Target, a SPOR domain-containing protein from a termite gut metagenome: MLGTRHTGDEVKILKISGYRVQLYAGNNSREAHNYVTTLASKVKELFPDTEVYTFFTPPRWICQAGDFSTIEEAEAMLHQLKSFLLLKDMFIVKEQINVRL

Starting binder, a 94-residue minibinder: DNEEDEYERRARFRERRKEYEQLIKDKEEQIDELEEQQKNVNGDISRRIRPLIRQARRLLRIAKGSKDEEVIEEKLFMILFLLMSIMILFIQAN

This is the structural model for those sequences.
Amino acid sequence: MLGTRHTGDEVKILKISGYRVQLYAGNNSREAHNYVTTLASKVKELFPDTEVYTFFTPPRWICQAGDFSTIEEAEAMLHQLKSFLLLKDMFIVKEQINVRL
Amino acid sequence: DNEEDEYERRARFRERRKEYEQLIKDKEEQIDELEEQQKNVNGDISRRIRPLIRQARRLLRIAKGSKDEEVIEEKLFMILFLLMSIMILFIQAN
């Protein structure tokens, strides 16, 4: 258990390159912030095993779903979300993802 | 210069308008589908879903009639969240 690495040893979470599904990218407004917050809450309720992330990357509020190590997994989630959400501008992004060991 | 800027603004607005019209059509189709599906669930769940569908249709009419992008976007998000609430009710019916 002892090592010189900082990630993955004590927290049991790895940050690796992977994929997420971007659900929404709004502007820098209170409305966009409210939209991503509500969207994240609803997606989590519909898909409780999927992590949902909201964050601000100026000038946009961003909502993303999942931590997928393969593009095939991300494509499956994207297809599922499109059938449920009818959000037109969803797409797969490359991100540093959180993998729980 | 002013003509170039105005042309680009009108072109971007026209393109965004097409996107909103498609989203409105997609939401209308989803509302129709969910309204058909709720007829097949028990009456307690159906009674909870029907007012949400009515509200979603009311918001859809507002979005269809609006020339304000902010109003259209607001109503489309409200419709989305109502549809997600309906889907949650369907899951709970199982």

The site combines a helical face of the target, from Tyr35 to Leu46, with Tyr24 on a strand and a stretch from Ser83 to Asp89 that passes from helix into loop. The binder's third helix lays Phe77, Leu80, Phe81, Met84, Met87 and Ile88 against this largely nonpolar surface, while its first helix runs beside the target's Phe84, Leu86 and Lys88. All structures and binding outcomes here are computed predictions, and none has been measured. Each variant is made by swapping residues in the current lead, the best design so far.

Once Phe77Tyr is in the sequence, predicted affinity is far lower. The binder's Phe77 packs against the target's Tyr24 and Tyr35, whereas the tyrosine variant has no reliable bound pose. The swap adds only a hydroxyl, which suggests that this spot accommodates a polar group poorly. The starting design remains the lead.

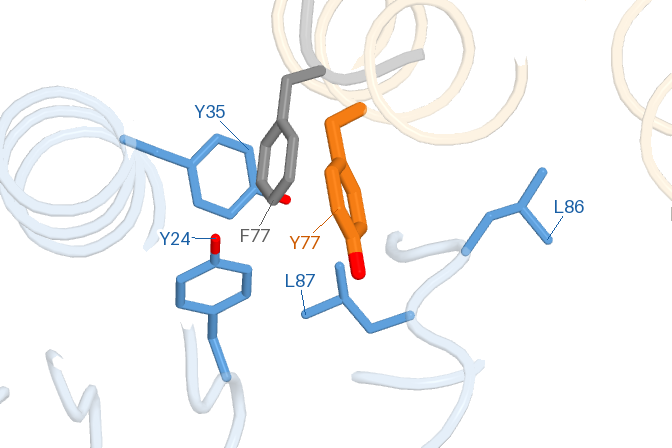
Phe77Tyr near the target's Tyr24, Tyr35, Leu86 and Leu87, with the old side chain gray, the new one orange and target residues blue. These views use one predicted model apiece and draw its polar contacts as dashes; the description keeps to bonds found in a majority of the models.

Once Gln30Met is introduced, the design becomes a tighter binder in the model. Gln30 hydrogen-bonds to the backbone of the target's Phe84 and rests on its Leu86. Methionine gives up the hydrogen bond but keeps the packing, so a flexible nonpolar chain apparently suits this leucine better than an amide does. This variant becomes the current lead.

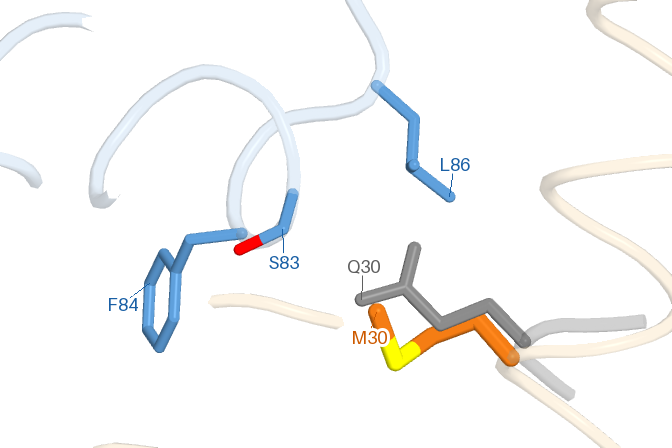
Gln30Met beside the target's Ser83, Phe84 and Leu86.

The Gln38Arg + Phe81Leu variant should bind less tightly than the current lead. Binder position 38 has no lasting target contact with either residue. Phe81 lies on the target's Tyr35, Thr38 and Leu39; leucine keeps the latter two and reaches Lys42, but loses Tyr35. New contacts nearby, including a hydrogen bond from the binder's Glu74 to that tyrosine, do not make up the difference. The missing ring is a plausible cause, and neither swap is kept.

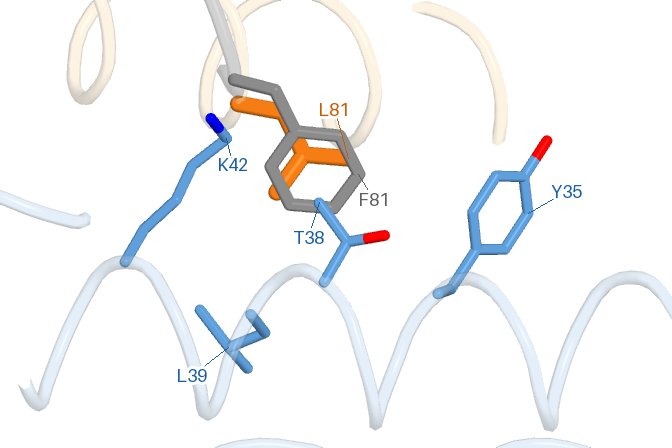
Phe81Leu among the target's Tyr35, Thr38, Leu39 and Lys42.

With Asp5Thr + Gln22Glu, computed binding comes out weaker than for the current lead. Neither binder position holds a steady contact with the target before or after, so the contacts do not explain the decline. Both swaps are dropped.

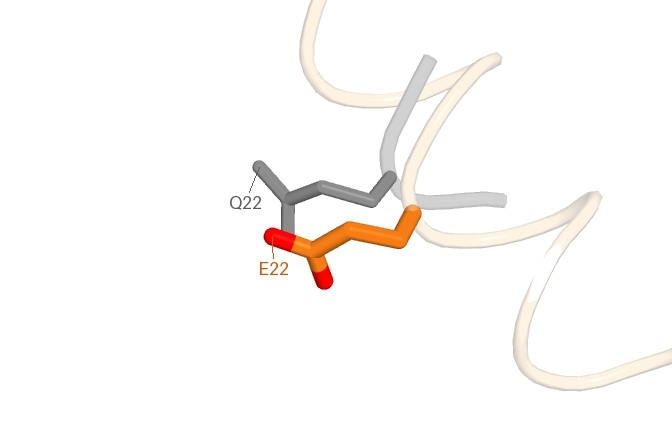
Gln22Glu, with no target residue close enough to be drawn.

Next to the current lead, the Met84Lys variant is predicted to bind far worse. The binder's Met84 sits in the middle of the interface, surrounded by the target's Leu39, Lys42, Val43, Leu46 and Leu85. With lysine, no dependable complex emerges. The two side chains are similar in length, but lysine would bring a charge into a greasy pocket and close to another lysine, which probably explains the loss. Methionine stays.

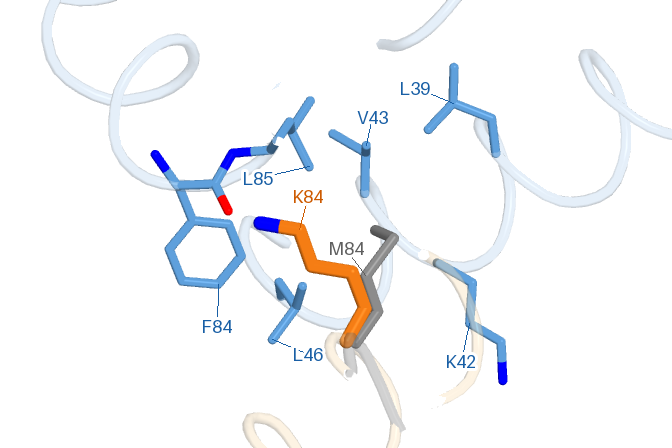
Met84Lys laid onto the earlier design's pose, amid the target's Leu39, Lys42, Val43, Leu46 and Leu85.

Carrying Glu19Asp + Tyr20Val + Phe81Arg, the binder is expected to bind much worse than the current lead. In the lead, Glu19 forms a salt bridge with the target's Lys88, Tyr20 grazes the same lysine, and Phe81 covers its Tyr35, Thr38 and Leu39. The variant cannot be placed with confidence. Arginine on a nonpolar patch is a likely problem, though the shorter residues at 19 and 20 may contribute. All are set aside.

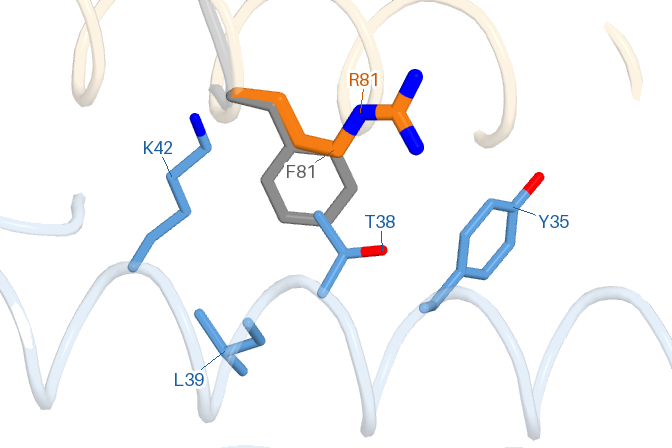
Phe81Arg laid onto the earlier design's pose, near the target's Tyr35, Thr38, Leu39 and Lys42.

Once Phe81Leu + Met87Val is in the sequence, modelled affinity drops sharply. The swaps shrink both the ring that lies on the target's Tyr35 and the methionine that reaches its Phe84, and the binder no longer finds a convincing pose. Leu81 still allowed a pose in the earlier pairing, so the short, branched Val87 may deepen the loss, but it is not tested alone. The lead is unchanged.

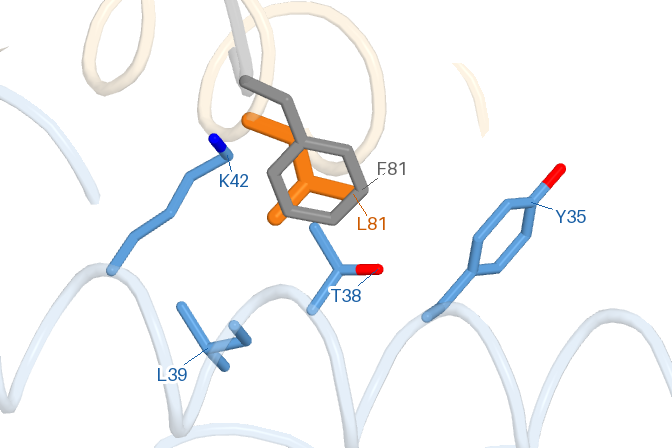
Phe81Leu beside the target's Tyr35, Thr38, Leu39 and Lys42.

Once Val41Tyr + Ile79Ala + Gln92Arg is introduced, the design becomes a tighter binder by prediction. None of these binder positions touches the target steadily on either side of the change. Elsewhere, the binder's Lys27 now packs on the target's Leu86, and its Phe81 on the target's Lys42. A small shift in how the helices sit could be responsible, but no single swap can take the credit. All three enter the current lead.

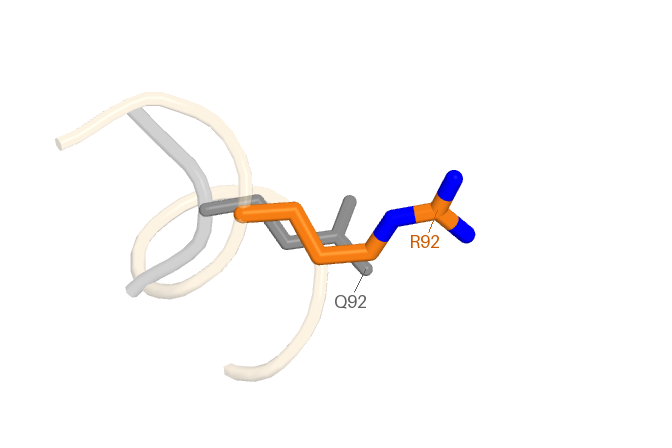
Gln92Arg, with no target residue near enough to appear.

The Lys27Ile + Glu74Tyr + Phe81Asp variant should bind far less tightly than the current lead. Lys27 both packs on the target's Leu86 and hydrogen-bonds to its backbone, a bond that isoleucine's side chain cannot make. Glu74 only brushes the target's Tyr35, while Phe81 spreads from that tyrosine to Lys42. No trustworthy pose remains. Trading the broad ring for a small carboxylate probably strips away packing, perhaps compounded by the lost hydrogen bond. The swaps are discarded.

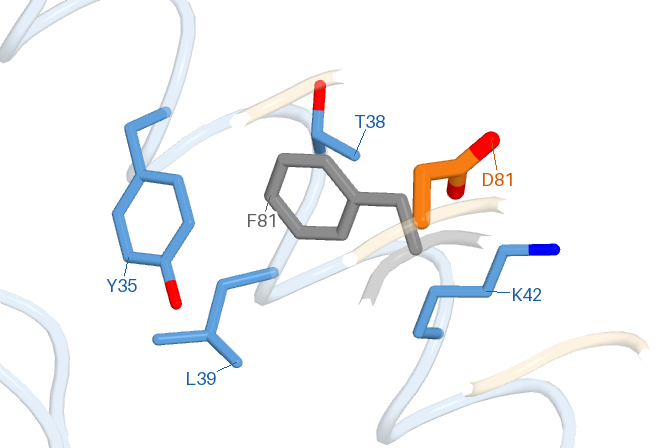
Phe81Asp facing the target's Tyr35, Thr38, Leu39 and Lys42.

With Arg16His + Phe77Arg, predicted binding comes out much weaker than for the current lead. Histidine loses Arg16's faint touch on the target's Lys88, a residue the binder's Glu19 now packs against. Arg77 still lies on the target's Tyr24 and Tyr35 but misses its Leu87, which Phe77 reached; the binder's Leu23 loses that leucine too. Arginine can stack on aromatic rings, yet it seems a poor substitute where a leucine also needs covering. Neither swap is retained.

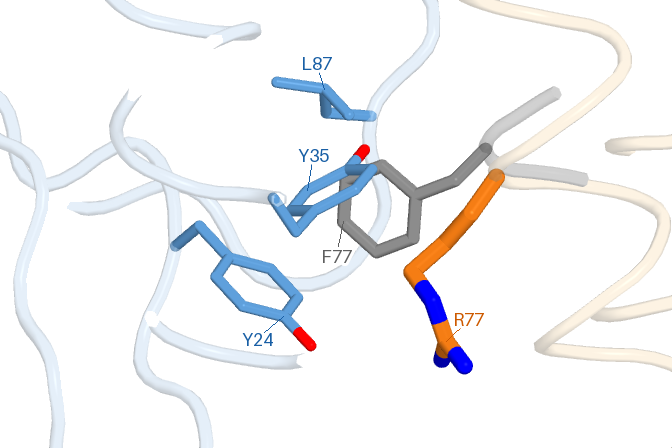
Phe77Arg among the target's Tyr24, Tyr35 and Leu87.

Next to the current lead, the Phe77Asp + Ile88Thr variant binds far worse in the model. Phe77 packs on the target's Tyr24, Tyr35 and Leu87, and Ile88 on its Glu45 and Leu46. With both replaced by smaller, more polar residues, the pose becomes uncertain. Nonpolar cover is presumably lost at both ends of the patch, in proportions this variant cannot separate. The lead stands.

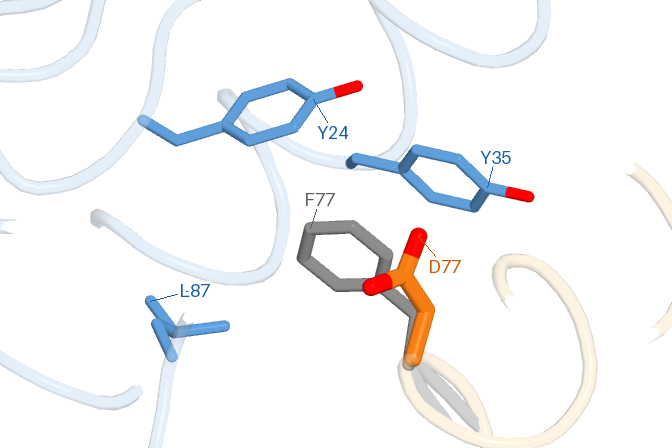
Phe77Asp laid onto the earlier design's pose, near the target's Tyr24, Tyr35 and Leu87.

Carrying Leu23Val + Phe81Trp + Ile88Val, the binder is predicted to bind much worse than the current lead. Leu23 rests on the target's Leu86, Leu87 and Lys88, Phe81 on the helix around its Leu39, and Ile88 on its Glu45 and Leu46. The new residues are still hydrophobic, yet they yield no reliable complex. Shape may be the issue, with the valines falling short and tryptophan taking too much room. None is carried forward.

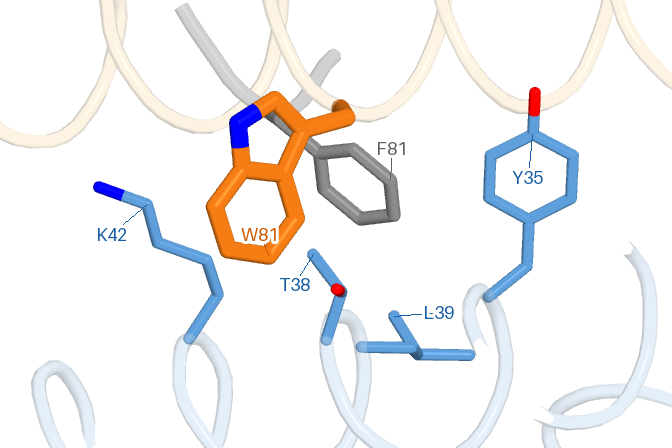
Phe81Trp against the target's Tyr35, Thr38, Leu39 and Lys42.

Once Ser85Asp + Ile91Lys is in the sequence, predicted affinity is higher. The binder's Ser85 hydrogen-bonds to the target's Lys42, and aspartate turns that link into a salt bridge. Lys91 packs on the target's Leu46 as isoleucine did, presumably using its hydrocarbon stem while its charge stays in water. The salt bridge is an appealing explanation, although the swaps are only tested together. This variant becomes the current lead.

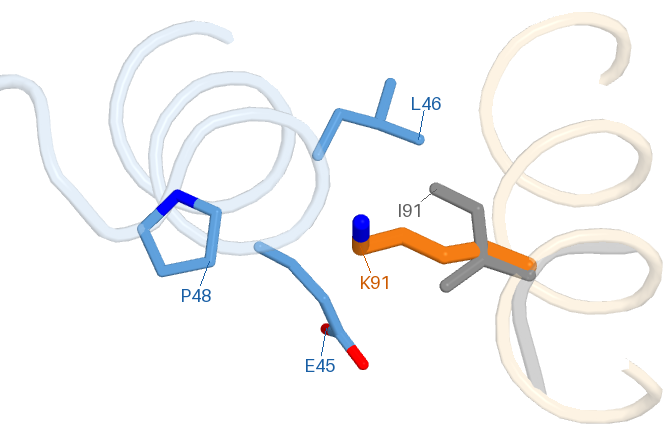
Ile91Lys beside the target's Glu45, Leu46 and Pro48.

Once Tyr20Asp + Glu73Trp + Phe81His is introduced, the design is expected to be a far weaker binder. In the lead, Tyr20 packs on the target's Lys88, while Glu73 hydrogen-bonds to its Tyr24 and leans on its Tyr35. The variant has no credible pose. Histidine keeps a ring at 81, but a smaller, more polar one, and the other swaps could disturb the contacts on either side, so the cause may be shared. The lead is kept.

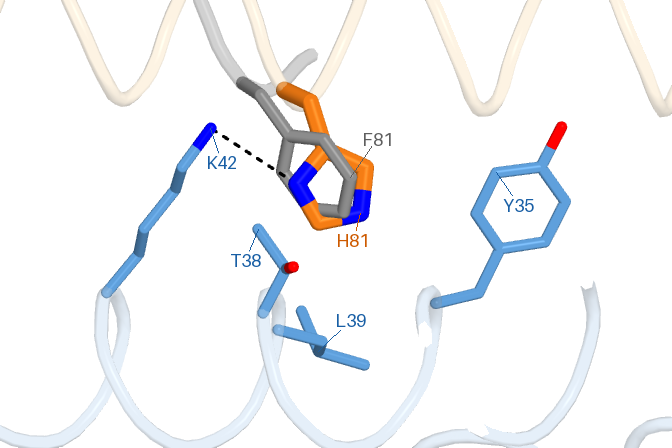
Phe81His near the target's Tyr35, Thr38, Leu39 and Lys42.

The Glu19Asp + Glu74Val + Phe81Leu variant should bind less tightly than the current lead. Asp19 avoids Glu19's close approach to the like-charged Asp89 of the target, and Val74 grazes the target's Tyr35 just as glutamate did. Leu81, however, holds the target's Thr38 and Lys42 while losing Tyr35 and Leu39. The binder's Phe77 picks up Leu39, but its Glu73 lets go of both target tyrosines and its Leu23 loses Leu87. These losses seem to outweigh any relief of repulsion, and the swaps are dropped.

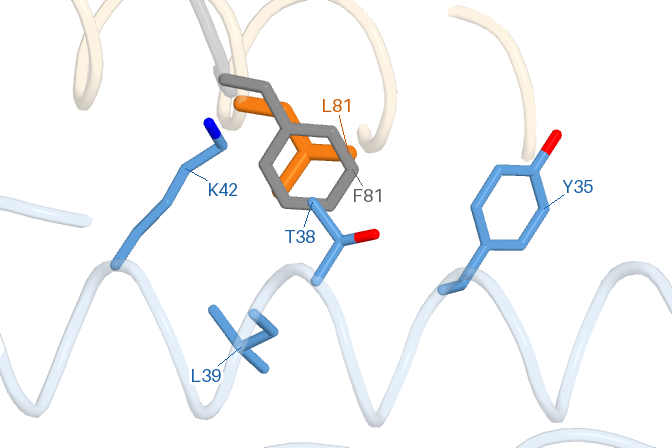
Phe81Leu alongside the target's Tyr35, Thr38, Leu39 and Lys42.

With Leu80Ile, computed binding comes out far weaker than for the current lead. Leu80 packs on the target's Leu85 and Leu87; isoleucine keeps Leu85 but trades Leu87 for Leu86. The binder's first helix changes its grip too: Lys27 gains a hydrogen bond to the backbone of the target's Ser83, while Leu23 loses the target's Lys88 and Asp26 its Leu86. Because the residues are isomers, branching nearer the backbone probably upsets the fit against this loop. Leucine stays.

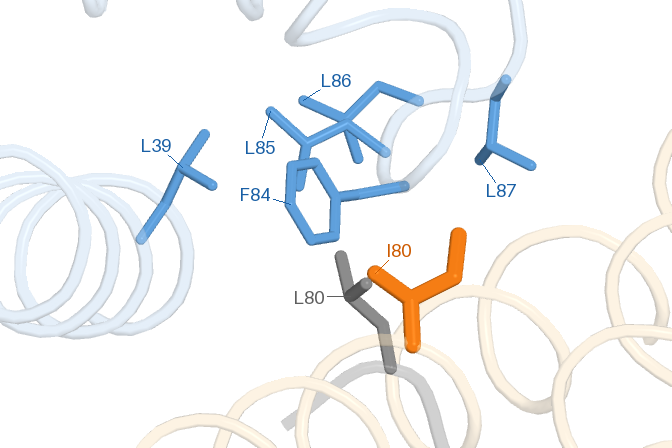
Leu80Ile among the target's Leu39, Phe84, Leu85, Leu86 and Leu87.

Next to the current lead, the Glu19Tyr + Phe81Trp variant is predicted to bind much worse. Tyrosine removes the negative charge near the target's Asp89, and tryptophan enlarges the ring that lies on its Tyr35, Thr38, Leu39 and Lys42. No well-defined complex results. Both variants containing Trp81 fare this way, which points to crowding without proving it. Neither swap is adopted.

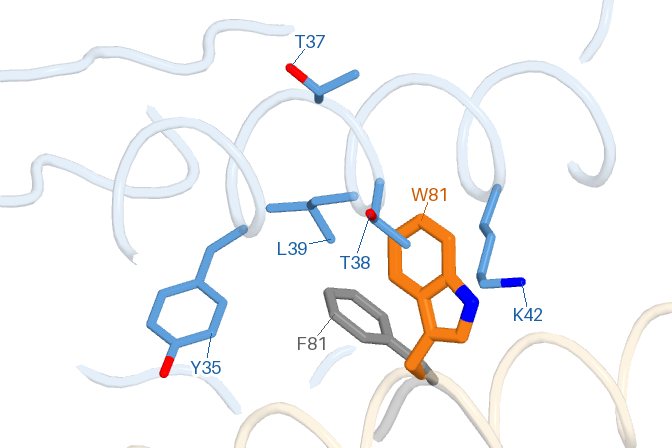
Phe81Trp laid onto the earlier design's pose, near the target's Tyr35, Thr37, Thr38, Leu39 and Lys42.

The best design overall carries Gln30Met + Val41Tyr + Ile79Ala + Ser85Asp + Ile91Lys + Gln92Arg. It has a confidently modelled interface and is predicted to bind far better than the starting binder. In this complex, Met30 packs on the target's Phe84 as well as its Leu86, and Arg92 forms a salt bridge with the target's Glu45, a contact absent when the arginine first came in.

Final binder: DNEEDEYERRARFRERRKEYEQLIKDKEEMIDELEEQQKNYNGDISRRIRPLIRQARRLLRIAKGSKDEEVIEEKLFMALFLLMDIMILFKRAN

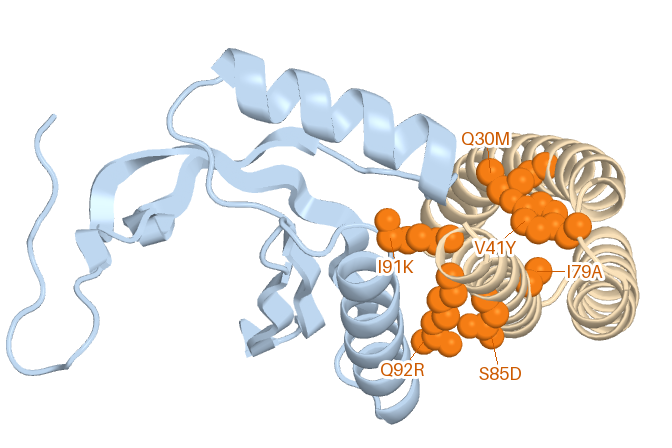
The whole final complex, with the target pale blue, the binder pale orange and side chains that differ from the start as orange spheres.

For this target, the predictions favor a closely fitted nonpolar core on the binder's third helix: phenylalanine at 77 against the target's Tyr24, Tyr35 and Leu87, leucine at 80 against its Leu85 and Leu87, and methionine at 84 in the pocket around its Leu39, Val43 and Leu46. Phenylalanine is also preferred at binder position 81, although every replacement there comes with other swaps. Met87 and Ile88 extend this surface and, on similarly indirect evidence, are best left alone.

At the edges, the predictions favor methionine at binder position 30 over the target's Leu86, with the binder's Leu23 and Lys27 holding the same loop. They also favor, as parts of combined swaps, charges at the rim: aspartate at 85 facing the target's Lys42, lysine at 91 over its Leu46, and arginine at 92 facing its Glu45. What they disfavor is charge or added polarity in the core, and changes to the size or branching of its side chains, even ones as modest as leucine to isoleucine.